Our target is the glutathione transferase of Serendipita indica, with this sequence: MSTGIVLHHLVDSRSQRVLWLLASPLSGEELQIPYTLKIYQRTPTKQAPPELAQVHPLGKSPVITDGDLVVAESGAIVEYLLQKYGNGRFQPPSEGLVKNIYYTHYAEGTLQNLLSNWRIYGMIGERAPWPLTYLSRIIMSKAQHAVLLPTIEASTAMVEKDLEESKTIWFAGGSEPTSADFMMLLPLEILPRAMGERIPKKIKEWVDAAHRRPAYQRALKAGGEYAYAKLLPEASEQ

Our starting minibinder is: SESPEERLLRLLDNASPELIELFASIIMFAAFNRGADPEEVVQFGRDLEESSDADSDPFAEFLDLLPEFFEEDDD

This is the structural model for those sequences.
């Protein structure tokens, strides 16, 4: 019986969420699933290297292989690993089932998408050729604030309220993270890029709780570069 | 007596989010077509205006204002 899971992991990417899961104990008997980590570096232009296309046609990460099976999409990978190898671990309690389903999909379908567009608008504002640099900064900043920020703020308020109402720090209200938490890691780590100092208390506490898990720290050591772990500004450092 | 920057900010303060997205599309055109001269950028904006449902008055004002932000390389 092969447990030859290979994670094709791009540094500084969505793939960190899957690595956090794989670094977690997945059995109730404290056994971890054996996996091989294959690390891919970004090109000098910060893009995924072409070798990833040899694993999956879209050339993106994360991708896992499990024997002959190839699974892409972070959400699909998380659900696949928990269903096949989880042995009942990291599952929501019954009253948290709908929250777990919602945030598992919401992470990529809404919040990550908004934050990716925020970053792209900012990059375009900085990179427009002279003499449009000044105009570009104004227009793209206005677009960030008029088009994207209202929904990012509404999303932040929704997430904060749901975390306040949860019985635990985790989205589904159980004693451990679930698929919702694994999927929400990256968007909540990126959120300060749009919200700055305005990150609400429960979201900060959630990020701190995720970061304090030994599995997160193991994933951080194993996965290479991951700048998003440091985006929350340190208070009073200056 | 209103500077080009003051006209731009007034226009943006009054523009709908949809119109601001169209202005941002013109900037994205310039960013992705590095080396496009100012006339190409303005023409893209005119083509976009003709193909959009946006309110034409503020869009036309933006396009008229746009050349004020180009620096001439030689005279």
């Amino acid at each position: 019986m092969s447990t030859g899971i290979v994670l094709h992991h791009l540094v500084d990417s969505r793939s960190q969420r899957v690595l956090w899961l794989l670094a977690s104990p997945l059995s109730g008997e404290e056994l971890q699933i054996p996996y091989t980590l294959k690390i891919y570096q970004r090109t000098p232009t910060k893009q995924a290297p072409p070798e990833l296309a040899q694993v999956h046609p879209l050339g993106k990460s994360p991708v896992i292989t499990d024997g002959d099976l190839v699974v892409a999409e972070s959400g699909a990978i998380v659900e696949y690993l928990l269903q096949k190898y989880g042995n009942g671990r990291f599952q929501p309690p019954s009253e948290g089932l709908v929250k777990n389903i919602y945030y598992t999909h919401y992470a990529e379908g809404t919040l990550q998408n908004l934050l990716s567009n925020w970053r792209i608008y900012g990059m375009i504002g900085e990179r427009a050729p002279w003499p449009l640099t000044y105009l570009s900064r104004i227009i793209m900043s206005k677009a960030q604030h008029a088009v994207l920020l209202p929904t990012i703020e509404a999303s932040t308020a929704m997430v904060e309220k749901d975390l306040e109402e949860s019985k635990t720090i985790w989205f589904a209200g159980g004693s451990e993270p679930t698929s919702a938490d694994f999927m929400m890691l990256l968007p909540l780590e990126i959120l300060p890029r749009a919200m700055g100092e305005r990150i609400p208390k429960k979201i900060k506490e959630w990020v701190d709780a995720a970061h304090r898990r030994p599995a997160y720290q193991r994933a951080l050591k194993a996965g290479g570069e991951y700048a998003y772990a440091k985006l929350l500004p340190e208070a009073s450092e200056q | 007596s209103e500077s080009p920057e003051e006209r731009l900010l007034r226009l943006l303060d009054n523009a709908s989010p949809e119109l601001i997205e169209l202005f941002a599309s013109i900037i994205m055109f310039a960013a992705f077509n590095r080396g496009a001269d100012p006339e190409e950028v303005v023409q893209f904006g005119r083509d976009l205006e003709e193909s959009s449902d946006a309110d034409s008055d503020p869009f036309a004002e933006f396009l008229d204002l746009l050349p004020e932000f180009f620096e001439e390389d030689d005279d």

Every structure and binding outcome here comes from prediction, and nothing has been measured.

We begin with Ile27Met, in the binder's second helix, a mutant predicted to engage the target about as strongly as the starting design. Methionine lies against the target's Leu135, Ser136, Ile139 and Met140, just as isoleucine does, so either hydrophobic shape seems to fit. The starting sequence remains the working design.

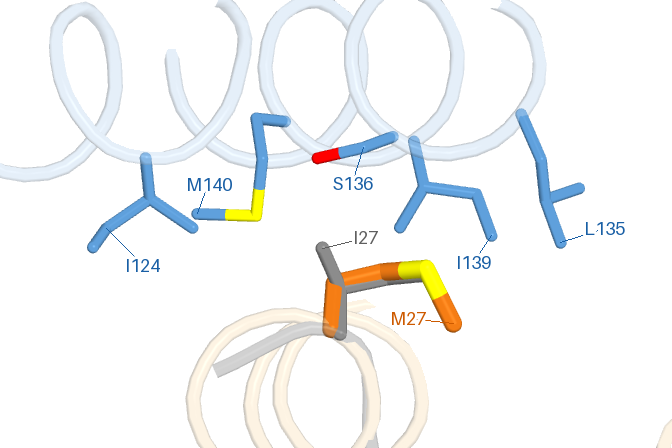
Ile27Met, with the old side chain gray, the new one orange, and target residues Ile124, Leu135, Ser136, Ile139 and Met140 blue. Each close-up shows one of several predicted models, with close polar atoms joined by dashes; the text follows the consensus of the predictions, so the two can differ.

Were the binder to take on Asp13Lys, in its first helix, the predicted result would be weaker binding. Aspartate forms a salt bridge with the target's Lys142, whereas lysine finds no lasting partner. We have probably traded attraction for repulsion, so aspartate stays.

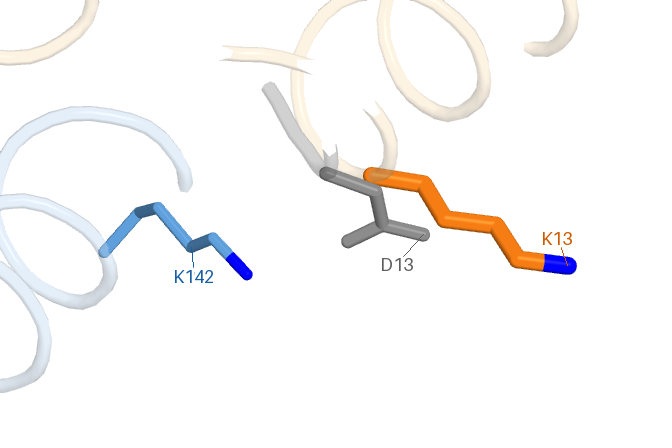
Asp13Lys beside the target's Lys142.

Should we adopt Leu66Tyr and Phe70Tyr, in the fourth helix, we can expect a far weaker hold. The binder's Leu66 grazes target Leu135, while Phe70 rests on target Pro131 and Leu132. The mutant cannot be placed reliably; hydroxyl groups may suit this oily patch poorly, but we cannot blame either edit alone.

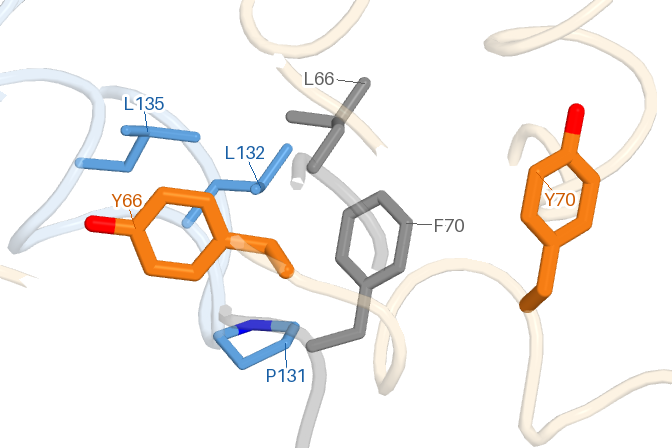
Leu66Tyr and Phe70Tyr laid onto the earlier pose, with target Pro131, Leu132 and Leu135.

The computed affinity of Leu12Phe, in the first helix, comes out behind the working design. The ring keeps leucine's contacts with target Ile139 and Lys142 and adds Ile138, yet the binder's Leu8, Ile27 and Phe69 each give up some packing. Extra bulk here seems to disturb the fit elsewhere.

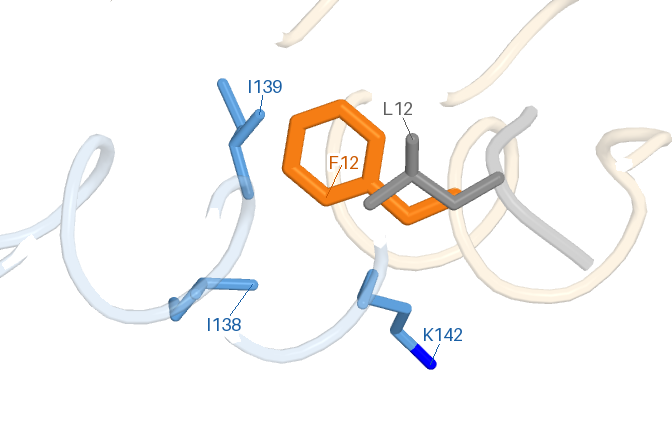
Leu12Phe with target Ile138, Ile139 and Lys142.

The Ala24Lys mutant, in the second helix, is predicted to engage the target far less strongly. Alanine sits against the target's Met140, and with lysine no convincing complex emerges. A long, charged side chain presumably finds neither room nor a partner there.

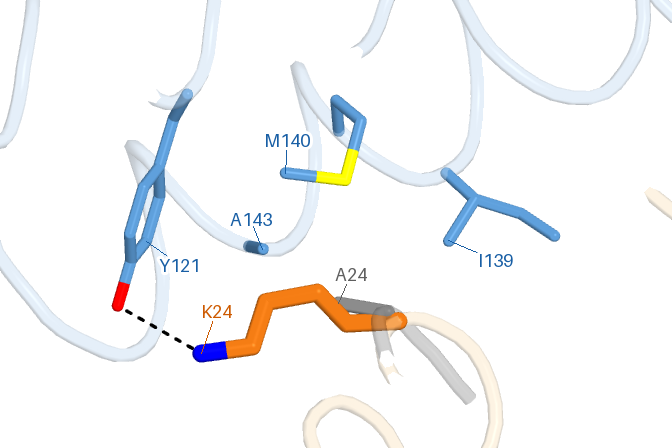
Ala24Lys among target Tyr121, Ile139, Met140 and Ala143.

Were we to make Leu12Tyr, the result would be a large loss of modelled binding. Leucine's fit against target Ile139 and Lys142 gives way to an uncertain binding mode. Recall phenylalanine: tyrosine may compound the crowding with a hydroxyl that is costly to bury.

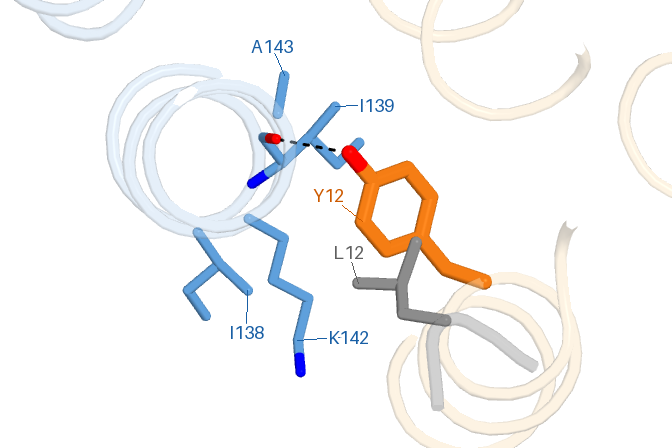
Leu12Tyr with target Ile138, Ile139, Lys142 and Ala143.

Should Asp13Lys be paired with Phe69Gln, the predicted grip becomes far weaker. We remove both the acid that pairs with target Lys142 and a fourth-helix ring that covers target Tyr134 and Leu135, leaving no dependable placement. Asp13Lys alone does less damage, which suggests that the ring matters too.

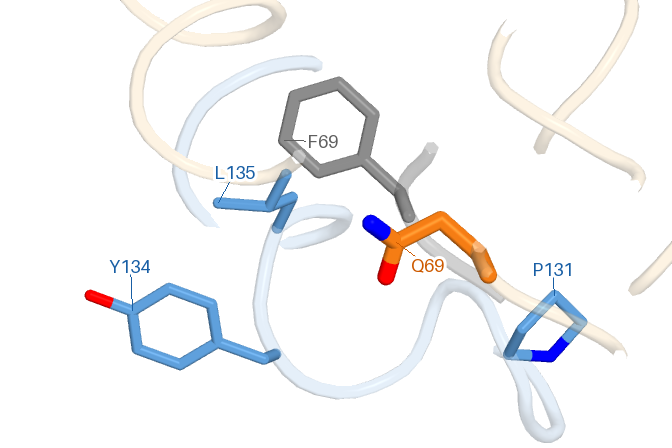
Phe69Gln with target Pro131, Tyr134 and Leu135.

Set against the working design, the modelled affinity of Leu9Ile comes out about even. Either side chain only brushes the target's Ile138 from the first helix, so moving the branch point appears to matter little. We still carry the starting sequence.

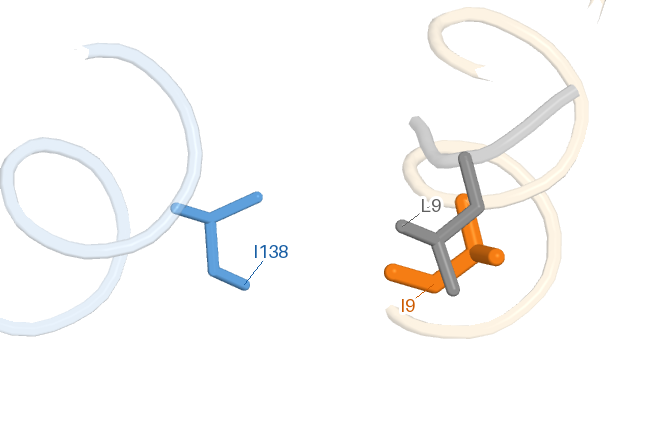
Leu9Ile beside the target's Ile138.

A mutant combining Leu12Val, Ile20Ser and Met28Ala is predicted to engage the target more strongly, and becomes the working design. Valine keeps target Ile139 and Lys142, serine eases away from target Lys142 and Ala143, and alanine still meets target Ile124. The salt bridge disappears, and Lys142 instead hydrogen-bonds to the backbone of binder Asp13 and Ala15. Smaller side chains may let the helices settle differently, though the credit belongs to the set.

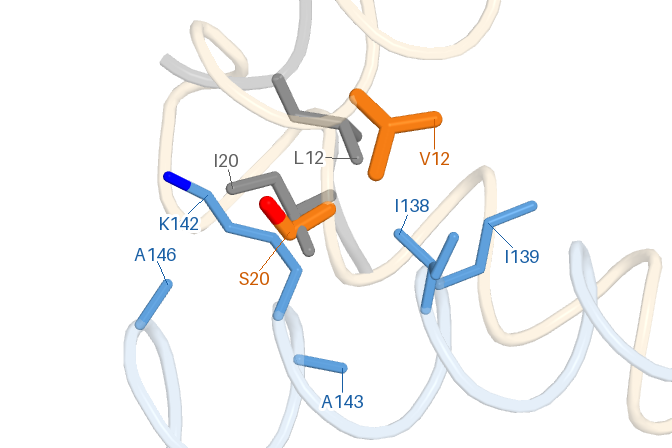
Leu12Val and Ile20Ser with target Ile138, Ile139, Lys142, Ala143 and Ala146.

Were we to add Glu21Gln and Ala31Val, both in the second helix, predicted binding would improve. Glutamate leans on target Val147, while glutamine only skims it and Tyr121. Valine extends alanine's contact with target Ala128 to Ile124 and Arg127. That broader packing is a plausible cause, although neither edit is tested alone. We carry both forward.

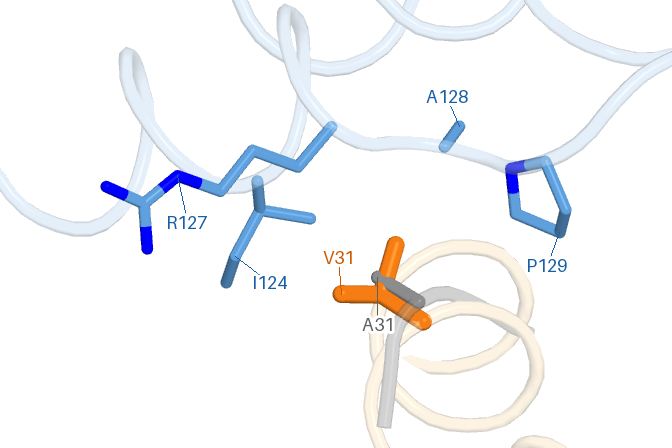
Ala31Val with target Ile124, Arg127, Ala128 and Pro129.

Should Leu8Arg be adopted, in the first helix, we expect the target to be held far more weakly. Leucine nestles against target Leu135, while arginine makes no persistent contact. A charge probably cannot replace that hydrophobic packing, so we keep leucine.

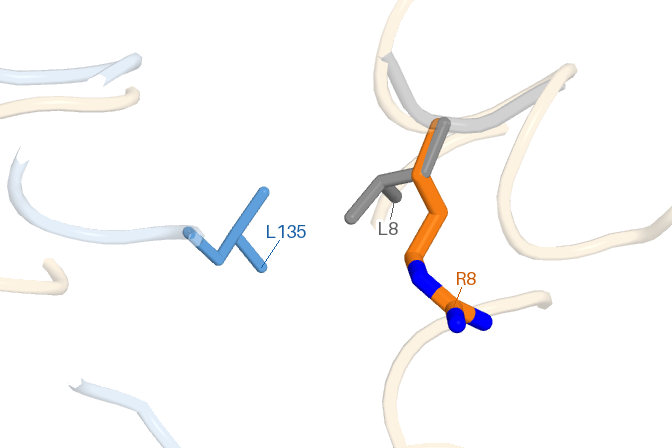
Leu8Arg beside the target's Leu135.

With Leu9Met, Phe23Gln and Phe62Tyr together, computed affinity falls far behind the working design. Beforehand, binder Leu9 meets target Ile138, and binder Phe62 presses on target Ile139, which Phe23 touches lightly. Added polarity around Ile139 may be the trouble, but without a trustworthy model of this complex, the contacts cannot tell us.

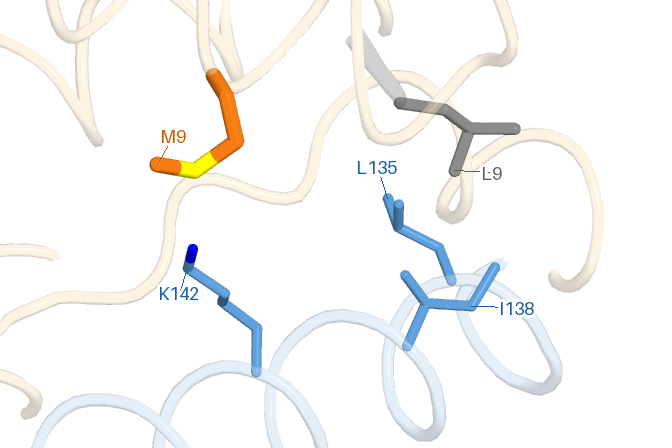
Leu9Met laid onto the earlier pose, with target Leu135, Ile138 and Lys142.

The Asp73His mutant, in the fourth helix, engages the target more strongly in the prediction. Aspartate has no stable partner, whereas histidine lies against the target's Trp130 and Pro131, loop residues whose rings plausibly welcome another ring. Binder Leu9, Phe23 and Ile27 gain packing as well. This becomes the working design.

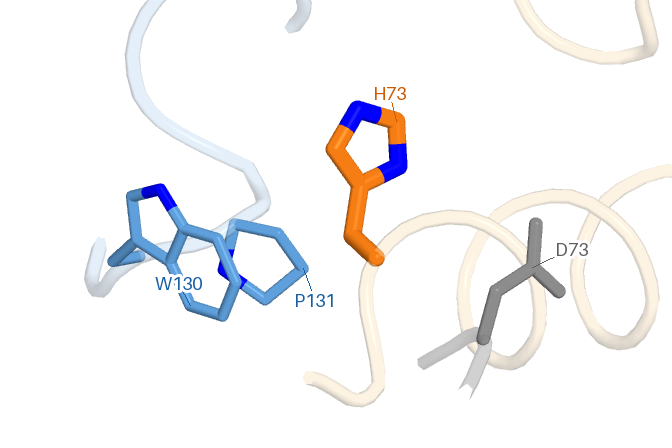
Asp73His with target Trp130 and Pro131, the old binder laid onto the new pose.

Were the binder to take on Glu5Asp, Leu8Phe and Gln21Tyr, it would lose some predicted binding. Aspartate turns a glancing contact with target Tyr134 into a hydrogen bond, and phenylalanine stays on target Leu135. But tyrosine forfeits the hydrogen bond that Gln21 now makes to target Tyr121, and binder Leu9 and Phe23 lose packing. Those losses may outweigh the gain, and we leave this mutant behind.

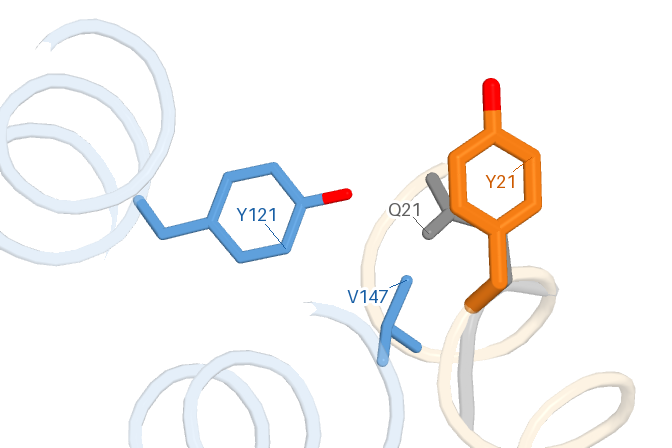
Gln21Tyr with target Tyr121 and Val147.

Should we adopt Leu8Phe with Asp13Ser, the modelled hold is weaker. Serine preserves the backbone hydrogen bond to target Lys142, and phenylalanine reaches beyond target Leu135 to Ile138 and Ile139. However, binder Leu9 loses target Tyr134 and Leu135, and binder Phe23 loses Ile139. Both Leu8Phe mutants share those losses, hinting that the ring displaces its neighbours, though it is never tested alone.

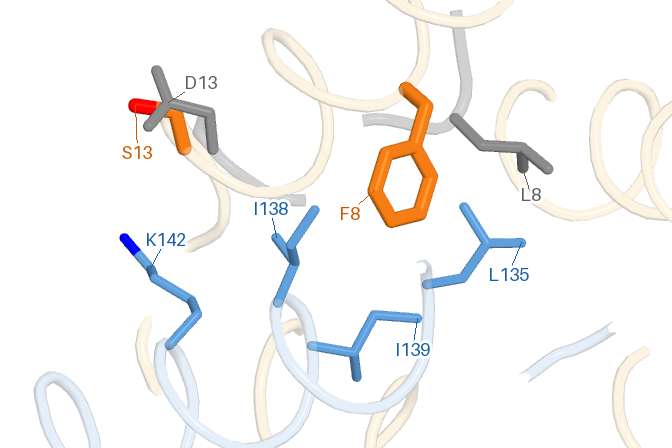
Leu8Phe and Asp13Ser with target Leu135, Ile138, Ile139 and Lys142.

So our best design carries Leu12Val, Ile20Ser, Glu21Gln, Met28Ala, Ala31Val and Asp73His. It is predicted to bind far better than the start, through a confidently modelled interface, and it reads: SESPEERLLRLVDNASPELSQLFASIIAFAVFNRGADPEEVVQFGRDLEESSDADSDPFAEFLDLLPEFFEEHDD

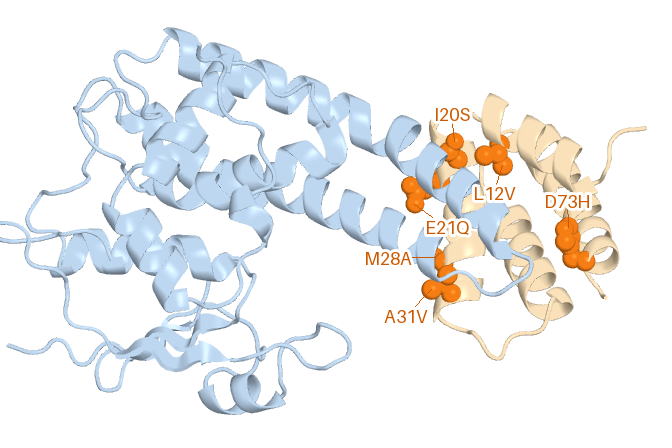
The whole final complex, with the target pale blue, the binder pale orange and the side chains that differ from the start as orange spheres.

What, then, does this target want? The predictions favor hydrophobic cover for its helical Leu135, Ile138, Ile139 and Met140. The binder supplies that with aliphatic side chains at 8, 9 and 12, alanine at 24, isoleucine or methionine at 27, and phenylalanines at 23 and 62. Against the target's Trp130, Pro131 and Leu132, they favor rings: binder Phe69, Phe70 and His73.

As parts of combined edits, they also favor small residues at binder positions 12, 20 and 28, valine at 31 near target Ile124, and glutamine at 21, which can hydrogen-bond to target Tyr121. The target's Lys142 appears content with either an acid or a backbone carbonyl at binder position 13.

And they steer us away from positive charge at binder positions 8, 13 and 24, from aromatic bulk at 12 and probably 8, and, less certainly, from more polar replacements for the interface phenylalanines.